Designing a nanobody against a putative quinol monooxygenase from Halomonas

Target, a putative quinol monooxygenase: MIYVVATSIAKEGFQDLYRESLISLVTPTRKEKGCLLYDLHQDKENASHFIFYEIWDNQSSLDKHSISEHLLAHQERTKEWLVSNDIYILDRIA

Starting nanobody, numbered sequentially along the chain: EVQLVESGGGLVQAGGSLRLSCVASGITISTRNMAWYRQPPGNERDWVATIAGGATAYADSVKGRFTVSRDNAKNTLYLQMNSLEPEDTATYYCWDANSLIWGQGTLVTVSS

Folding the sequences together gives this model.
């Protein structure tokens, strides 16, 4: 099992466009083989701050997600819309 | 501090080959989604290739000619470019999708 927390902060003026692009990832990603959880969150105190909680059955499934057509298209669309992006690949220890 | 430094560009004749390198510091590339982009003279940056773990993807224009790989021991990303065409002339950049950091670029010129 691979646990992922992915965070991003949208640039001023791009919050709504970025949110819609992130939402567009949810249904296609949940249909991918090995996707066990894919939930998008918006920070209650910072509307430009978005967080995914993800669980993948193995590393191979996560690797295939990373080159998926929907994710690559999202990255191309949004590459200039972000202040920051951070991805944490985690083991669950409790 | 993430830094990406490209090298290996130069002048090459059409049909030739070149290998680009991107040395990373401040990150461990084996855990990252890494990509190559290129910017032809007077144009926007275009996606070339992505490597994520053991998976790779390529733009249609370079499939079968270009290969992205990495050497984890040297923390270095590679782009092997074969059967080069004048249309491949561009500044090539490596990119870390996780941090959104770009390298400074390396120029490839393909003469006819």
């Amino acid at each position: 099992m691979i646990y992922v927390v992915a965070t991003s902060i949208a640039k001023e003026g791009f919050q709504d466009l970025y949110r819609e692009s992130l939402i567009s990832l949810v249904t296609p990603t949940r249909k991918e083989k090995g996707c066990l959880l894919y939930d998008l969150h918006q920070d209650k105190e910072n509307a430009s701050h978005f967080i995914f909680y993800e669980i993948w059955d193995n590393q191979s499934s996560l690797d295939k997600h990373s080159i998926s057509e929907h994710l690559l298209a999202h990255q191309e669309r949004t590459k200039e819309w972000l202040v920051s992006n951070d991805i944490y690949i985690l083991d669950r220890i409790a | 501090e993430v830094q990406l430094v490209e090298s290996g560009g130069g002048l090459v004749q059409a049909g030739g080959s070149l290998r680009l390198s991107c040395v990373a510091s401040g990150i461990t590339i084996s855990t990252r989604n890494m990509a190559w982009y290129r910017q032809p003279p007077g144009n926007e940056r275009d996606w070339v290739a992505t490597i994520a773990g053991g998976a790779t993807a390529y733009a249609d224009s370079v499939k079968g000619r270009f290969t992205v790989s990495r050497d984890n021991a040297k923390n270095t990303l590679y782009l092997q470019m074969n059967s080069l065409e004048p249309e491949d002339t561009a500044t090539y950049y490596c990119w870390d999708a996780n941090s959104l950091i770009w390298g400074q670029g390396t120029l490839v010129t393909v003469s006819s």

Every structure and binding outcome here is a computed prediction, and none has been measured in an experiment.

Round 1. The binder takes two replacements, Ala52 to Tyr in CDR2 and Asn98 to Ser in CDR3. The short version: likely much worse binding. Ala52 only grazes the target's Asp63, Ser66 and Ile67, while Asn98 rests on the target's Ile87 and hydrogen-bonds through its backbone to Asn85. The variant has no reliable pose. Tyrosine may be too bulky or serine too short, but the effects cannot be separated. The starting nanobody remains the working design.

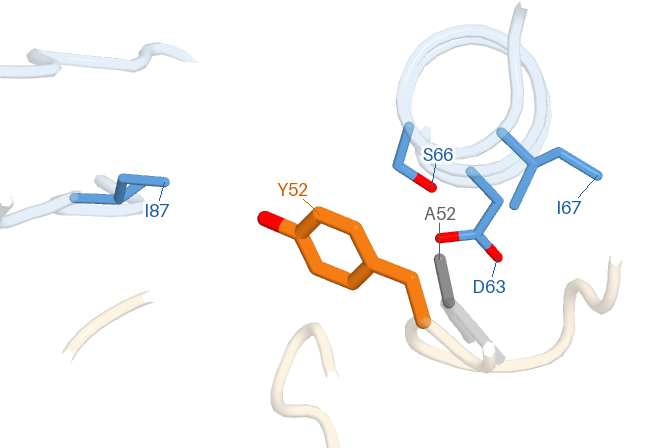
Ala52 to Tyr, with the old side chain in gray, the new one in orange, and the target's Asp63, Ser66, Ile67 and Ile87 in blue. In every panel, a dashed line is a polar contact in that particular model; the text goes by what most predictions agree on, which may be fewer bonds.

Round 2. It seems that Ala55 to Gly in CDR2, together with Leu100 to Met in CDR3, is strongly unfavorable to predicted binding. Ala55 sits against the target's Asp63 and Ile67, and Leu100 against its Leu82, Ser84 and Asn85. The variant cannot be placed with confidence. Glycine removes a methyl group and methionine is more flexible than leucine, so either could loosen the fit. Neither is kept.

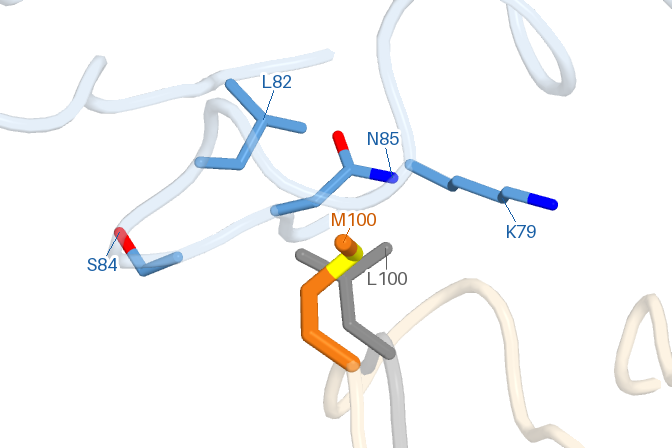
Leu100 to Met, with the target's Lys79, Leu82, Ser84 and Asn85.

Round 3. For the Ser99 to Ile variant in CDR3, the predicted affinity holds about steady. Serine just brushes the target's Asn85, and isoleucine extends that faint contact to Asp86. The added hydrophobic surface apparently finds little to bury itself against. Ser99 stays.

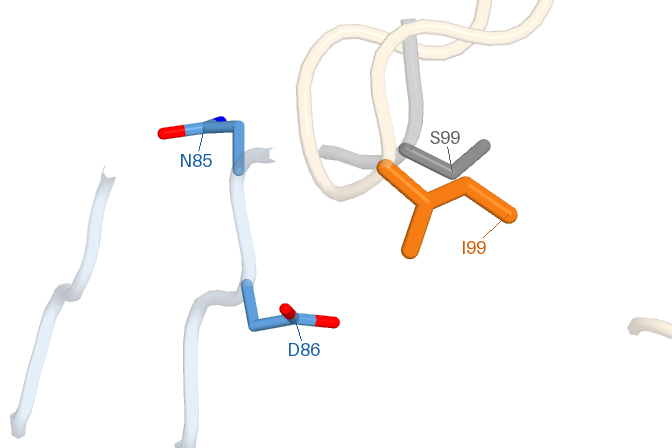
Ser99 to Ile, beside the target's Asn85 and Asp86.

Round 4. The short version for Asn33 to Asp in CDR1: likely a large loss of binding. Asn33 hydrogen-bonds to the target's Ser66, whereas the variant yields no trustworthy pose. Aspartate is nearly the same shape, but it is negatively charged and its side chain cannot donate a hydrogen bond. This suggests that chemistry matters here as well as size. Asn33 is retained.

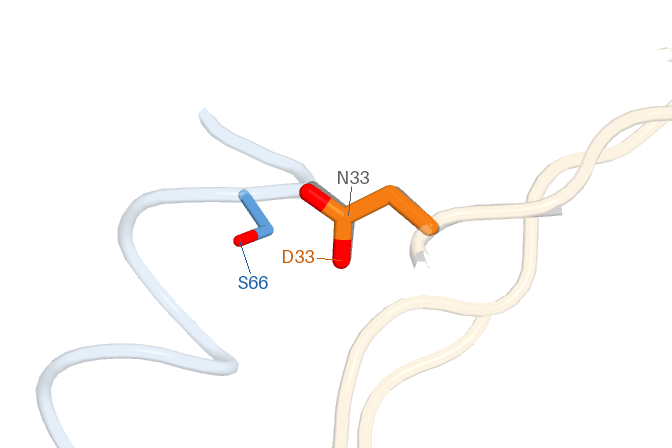
Asn33 to Asp, laid onto the earlier design's pose, with the target's Ser66.

Round 5. Asn33 to Gln, when placed in the working design, appears favorable to predicted binding. Glutamine keeps the amide and adds a methylene group. Where asparagine bonds only to the target's Ser66, glutamine lies against that residue, hydrogen-bonds to its backbone and also bonds to the target's Gln75. The extra reach plausibly explains the gain, and the binder's Asn98 also picks up a hydrogen bond to the backbone of the target's Ile87. Gln33 enters the working design.

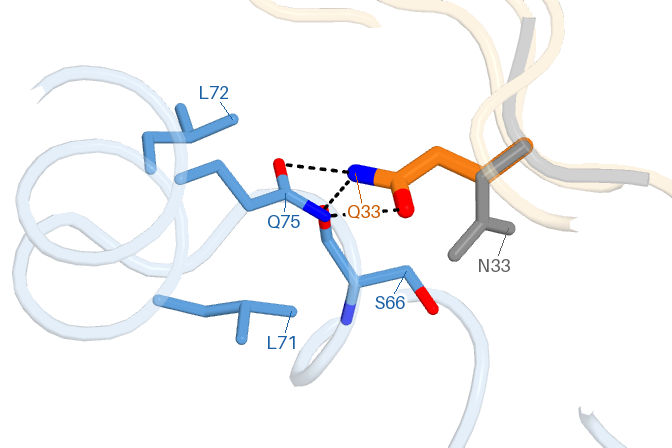
Asn33 to Gln, among the target's Ser66, Leu71, Leu72 and Gln75.

Round 6. For the variant with Gln33 to Arg and Asn98 to Gln, the computed affinity declines sharply. Arg33 presses on the target's Ser66, Leu71 and Gln75 without glutamine's hydrogen bonds. Gln98 lies on the target's Asp86 and Ile87 but loses the bonds to Asn85 and Ile87. Trading hydrogen bonds for simple contact probably costs more than is recovered by a new bond from the binder's Gly54 backbone to the target's Asp63. The pair is dropped.

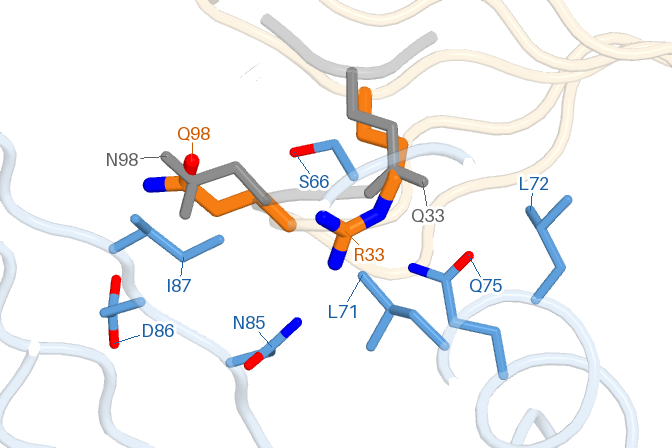
Gln33 to Arg and Asn98 to Gln, with the target's Ser66, Leu71, Leu72, Gln75, Asn85, Asp86 and Ile87.

Round 7. The short version for Ala55 to Ser: likely no real change in binding. Serine stays on the target's Ile67 but leaves Asp63, which the binder's Ala52 now contacts. The added hydroxyl finds no hydrogen bond across the interface, so it seems to be merely tolerated. Ala55 stays.

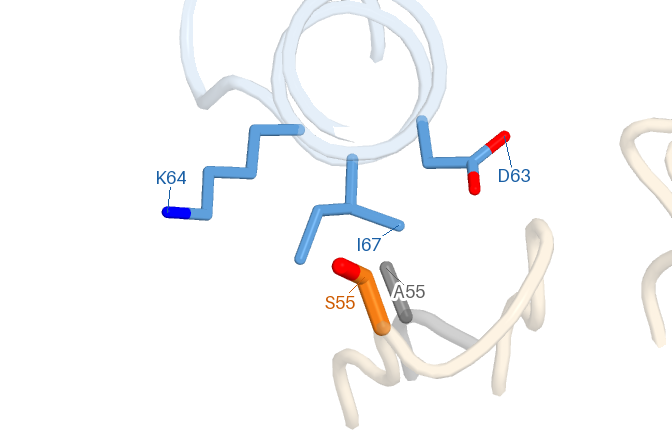
Ala55 to Ser, near the target's Asp63, Lys64 and Ile67.

Round 8. It seems that Gln33 to Tyr is highly unfavorable to modelled binding. Glutamine bridges the target's Ser66 and Gln75, while the tyrosine variant settles into no dependable pose. A rigid ring probably cannot reproduce the bonding geometry of a slender, flexible amide. The working design keeps Gln33.

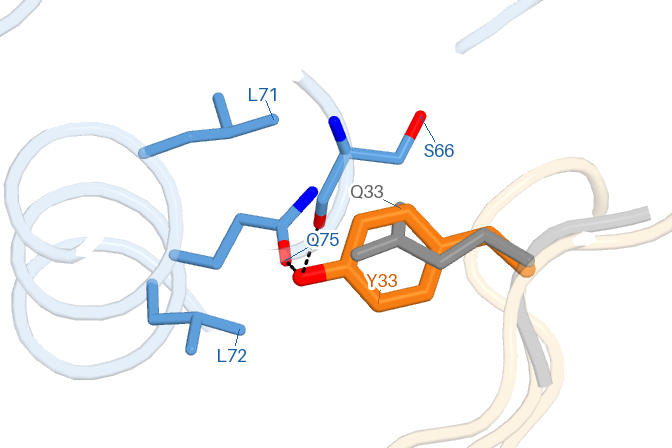
Gln33 to Tyr, with the target's Ser66, Leu71, Leu72 and Gln75.

Round 9. For the CDR3 variant with Ala97 to Leu and Asn98 to Phe, the predicted affinity declines. Leu97 keeps alanine's backbone bond to the target's Asn85 and adds contact with Gln75. Phe98 covers the target's Asn85, Asp86 and Ile87 but gives up asparagine's hydrogen bonds. Elsewhere, the binder's Tyr37 and Gly54 gain bonds to the target's Glu76 and Asp63, respectively, and the binder's Trp95 meets the target's Lys79. These new contacts may reflect a shifted fit rather than a better one. Neither replacement is carried forward.

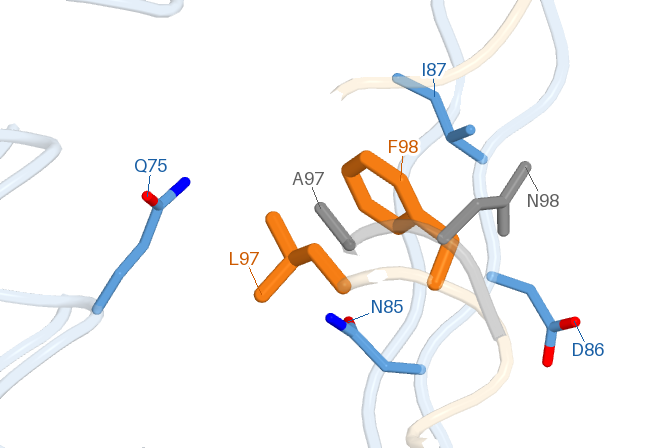
Ala97 to Leu and Asn98 to Phe, against the target's Gln75, Asn85, Asp86 and Ile87.

Round 10. The short version for Gly53 to Asp in CDR2: binding is expected to be far worse. Gly53 lies just within reach of the target's Asp63, and the variant has no credible pose. Repulsion between the carboxylates is a reasonable guess, though the loop may also need glycine's backbone freedom. Gly53 remains.

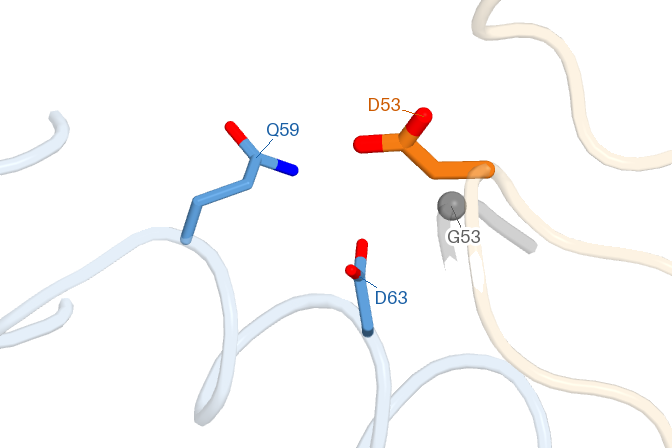
Gly53 to Asp, near the target's Gln59 and Asp63.

Round 11. Ala57 to Gly in CDR2 seems unfavorable to predicted binding. Alanine rests on the target's Ile67, which glycine hardly reaches. Even a methyl group appears useful on this hydrophobic patch, and the return of the bond from the binder's Gly54 to the target's Asp63 does not offset the loss. Ala57 is kept.

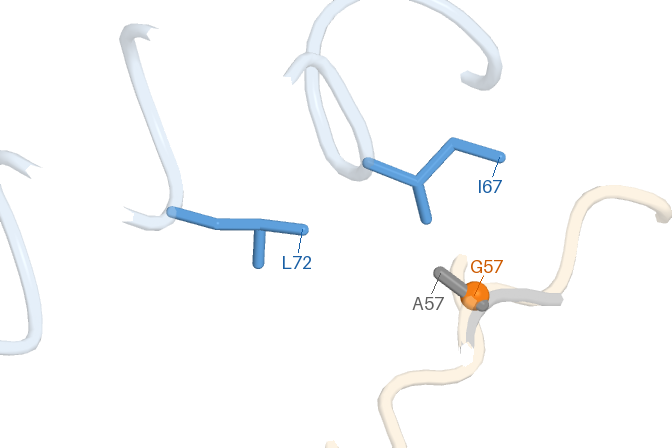
Ala57 to Gly, with the target's Ile67 and Leu72.

Round 12. For the variant with Ala55 to Ser and Ala97 to Ile, the modelled affinity falls. Ser55 preserves the contacts with the target's Asp63 and Ile67, and Ile97 keeps the backbone bond to Asn85 while reaching the target's Gln75. The contacts do not explain the decline. Since Ser55 alone is neutral in round 7, suspicion falls on isoleucine, whose bulk may be unwelcome beside Gln75. Both alanines stay.

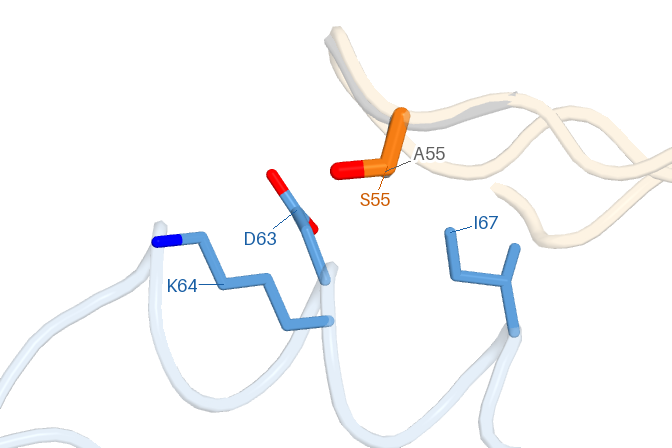
Ala55 to Ser, beside the target's Asp63, Lys64 and Ile67.

Round 13. The short version for Asn98 to Tyr: likely better binding. Tyrosine gives up the hydrogen bond to the target's Ile87 backbone, but keeps the backbone bond to Asn85 and spreads across Ile87 and Ile89. Covering these hydrophobic strand residues probably supplies the gain. Phe98 in round 9 neither reaches Ile89 nor holds the Asn85 bond, though its companion replacement clouds the comparison. Tyr98 joins the working design.

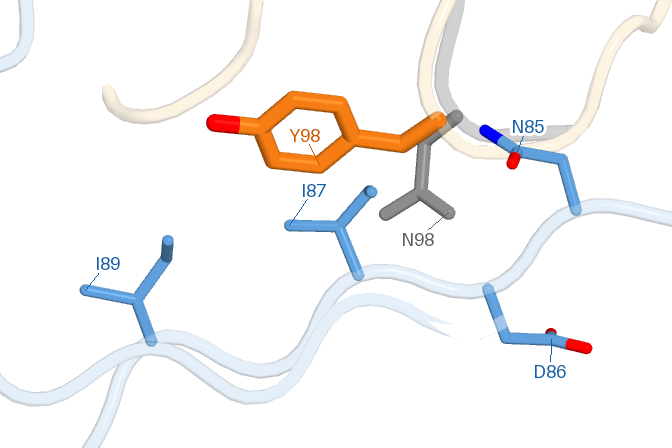
Asn98 to Tyr, along the target's Asn85, Asp86, Ile87 and Ile89.

Round 14. It seems that Thr50 to Pro in CDR2 is very unfavorable to computed binding. Proline contacts the target's Ile67 and Leu72 just as threonine does, and the binder's Ala52 gains contact with the target's Asp63. However, the binder's Ala57 and Tyr98 come away from the target's Ile67 and Ile89, respectively. Proline restricts the backbone and lacks an amide hydrogen, so it may distort the surface that presents those residues. Thr50 stays.

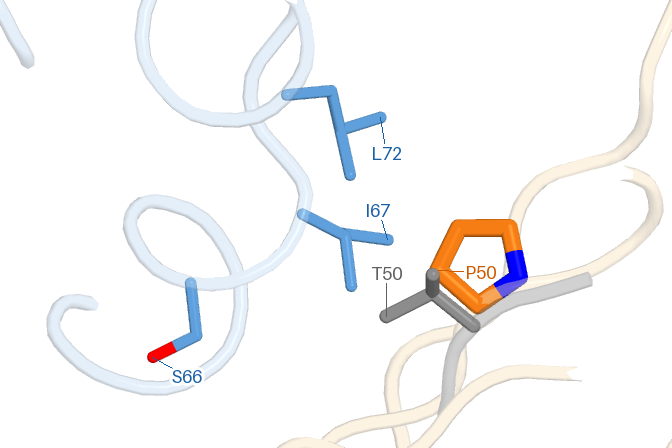
Thr50 to Pro, with the target's Ser66, Ile67 and Leu72.

Round 15. For the CDR3 variant with Trp95 to Tyr and Leu100 to Lys, the predicted affinity drops steeply. Trp95 only skims the target's Gln75, while Leu100 sits on its Leu82, Ser84 and Asn85. No convincing pose emerges for the variant. A charge beside Leu82 could be costly, or the smaller ring at position 95 could unsettle the loop. Both replacements are discarded.

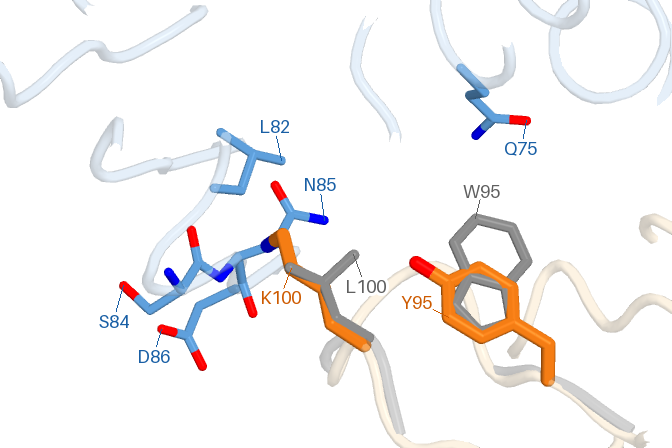
Trp95 to Tyr and Leu100 to Lys, laid onto the earlier design's pose, with the target's Gln75, Leu82, Ser84, Asn85 and Asp86.

Round 16. The short version for Thr56 to Val in CDR2 with Ser99 to Leu in CDR3: likely better binding. Valine, like threonine, scarcely meets the target's Ile67. Leu99 brushes the target's Asn85 and now Asp86, much as the neutral Ile99 does in round 3. The binder's Gly54 gains its backbone bond to the target's Asp63, but that bond also appears in poorer variants. The contacts leave the gain largely unexplained, and neither replacement can take sole credit. Both are kept.

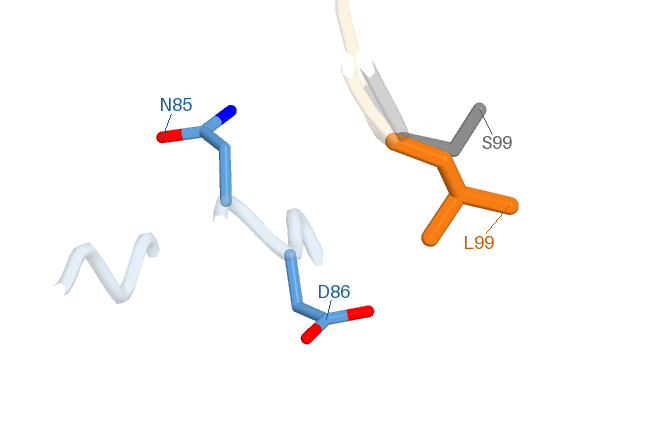
Ser99 to Leu, beside the target's Asn85 and Asp86.

The best design overall carries Asn33 to Gln, Thr56 to Val, Ser99 to Leu and Asn98 to Tyr. It has a confidently modelled interface and is predicted to bind far better than the starting nanobody.

Final sequence: EVQLVESGGGLVQAGGSLRLSCVASGITISTRQMAWYRQPPGNERDWVATIAGGAVAYADSVKGRFTVSRDNAKNTLYLQMNSLEPEDTATYYCWDAYLLIWGQGTLVTVSS

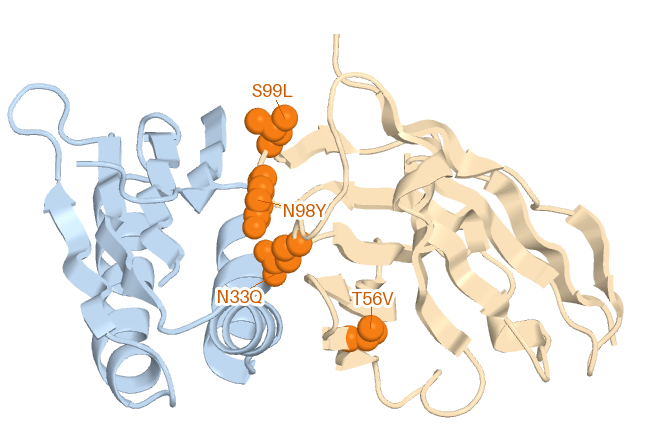
The final complex, with the target in pale blue, the binder in pale orange, and side chains that differ from the start as orange spheres.

On the target's helices, the predictions favor a neutral amide at binder position 33, with glutamine long enough to link the target's Ser66 and Gln75. Around it, the binder's Trp47 and Thr50 cover the target's Leu72, and the small side chains of Ala55 and Ala57 cover its Ile67. The backbone of the binder's Gly54 bonds to the target's Asp63.

Along the target's strand, the predictions favor backbone hydrogen bonds from binder positions 97 and 98 to Asn85, and from 98 to Asp86. They prefer a small residue at 97 and tyrosine at 98, lying across the target's Ile87 and Ile89. Leucine at 100 covers the target's Leu82, Ser84 and Asn85, although it is never varied alone. Binder positions 56 and 99 are peripheral and accept hydrophobic side chains.

The predictions disfavor aspartate or tyrosine at binder position 33, aspartate at 53, proline at 50 and glycine at 57. With less certainty, because these replacements come only in pairs, they also argue against arginine at 33, bulk at 52 or 97, glycine at 55, and methionine or lysine at 100.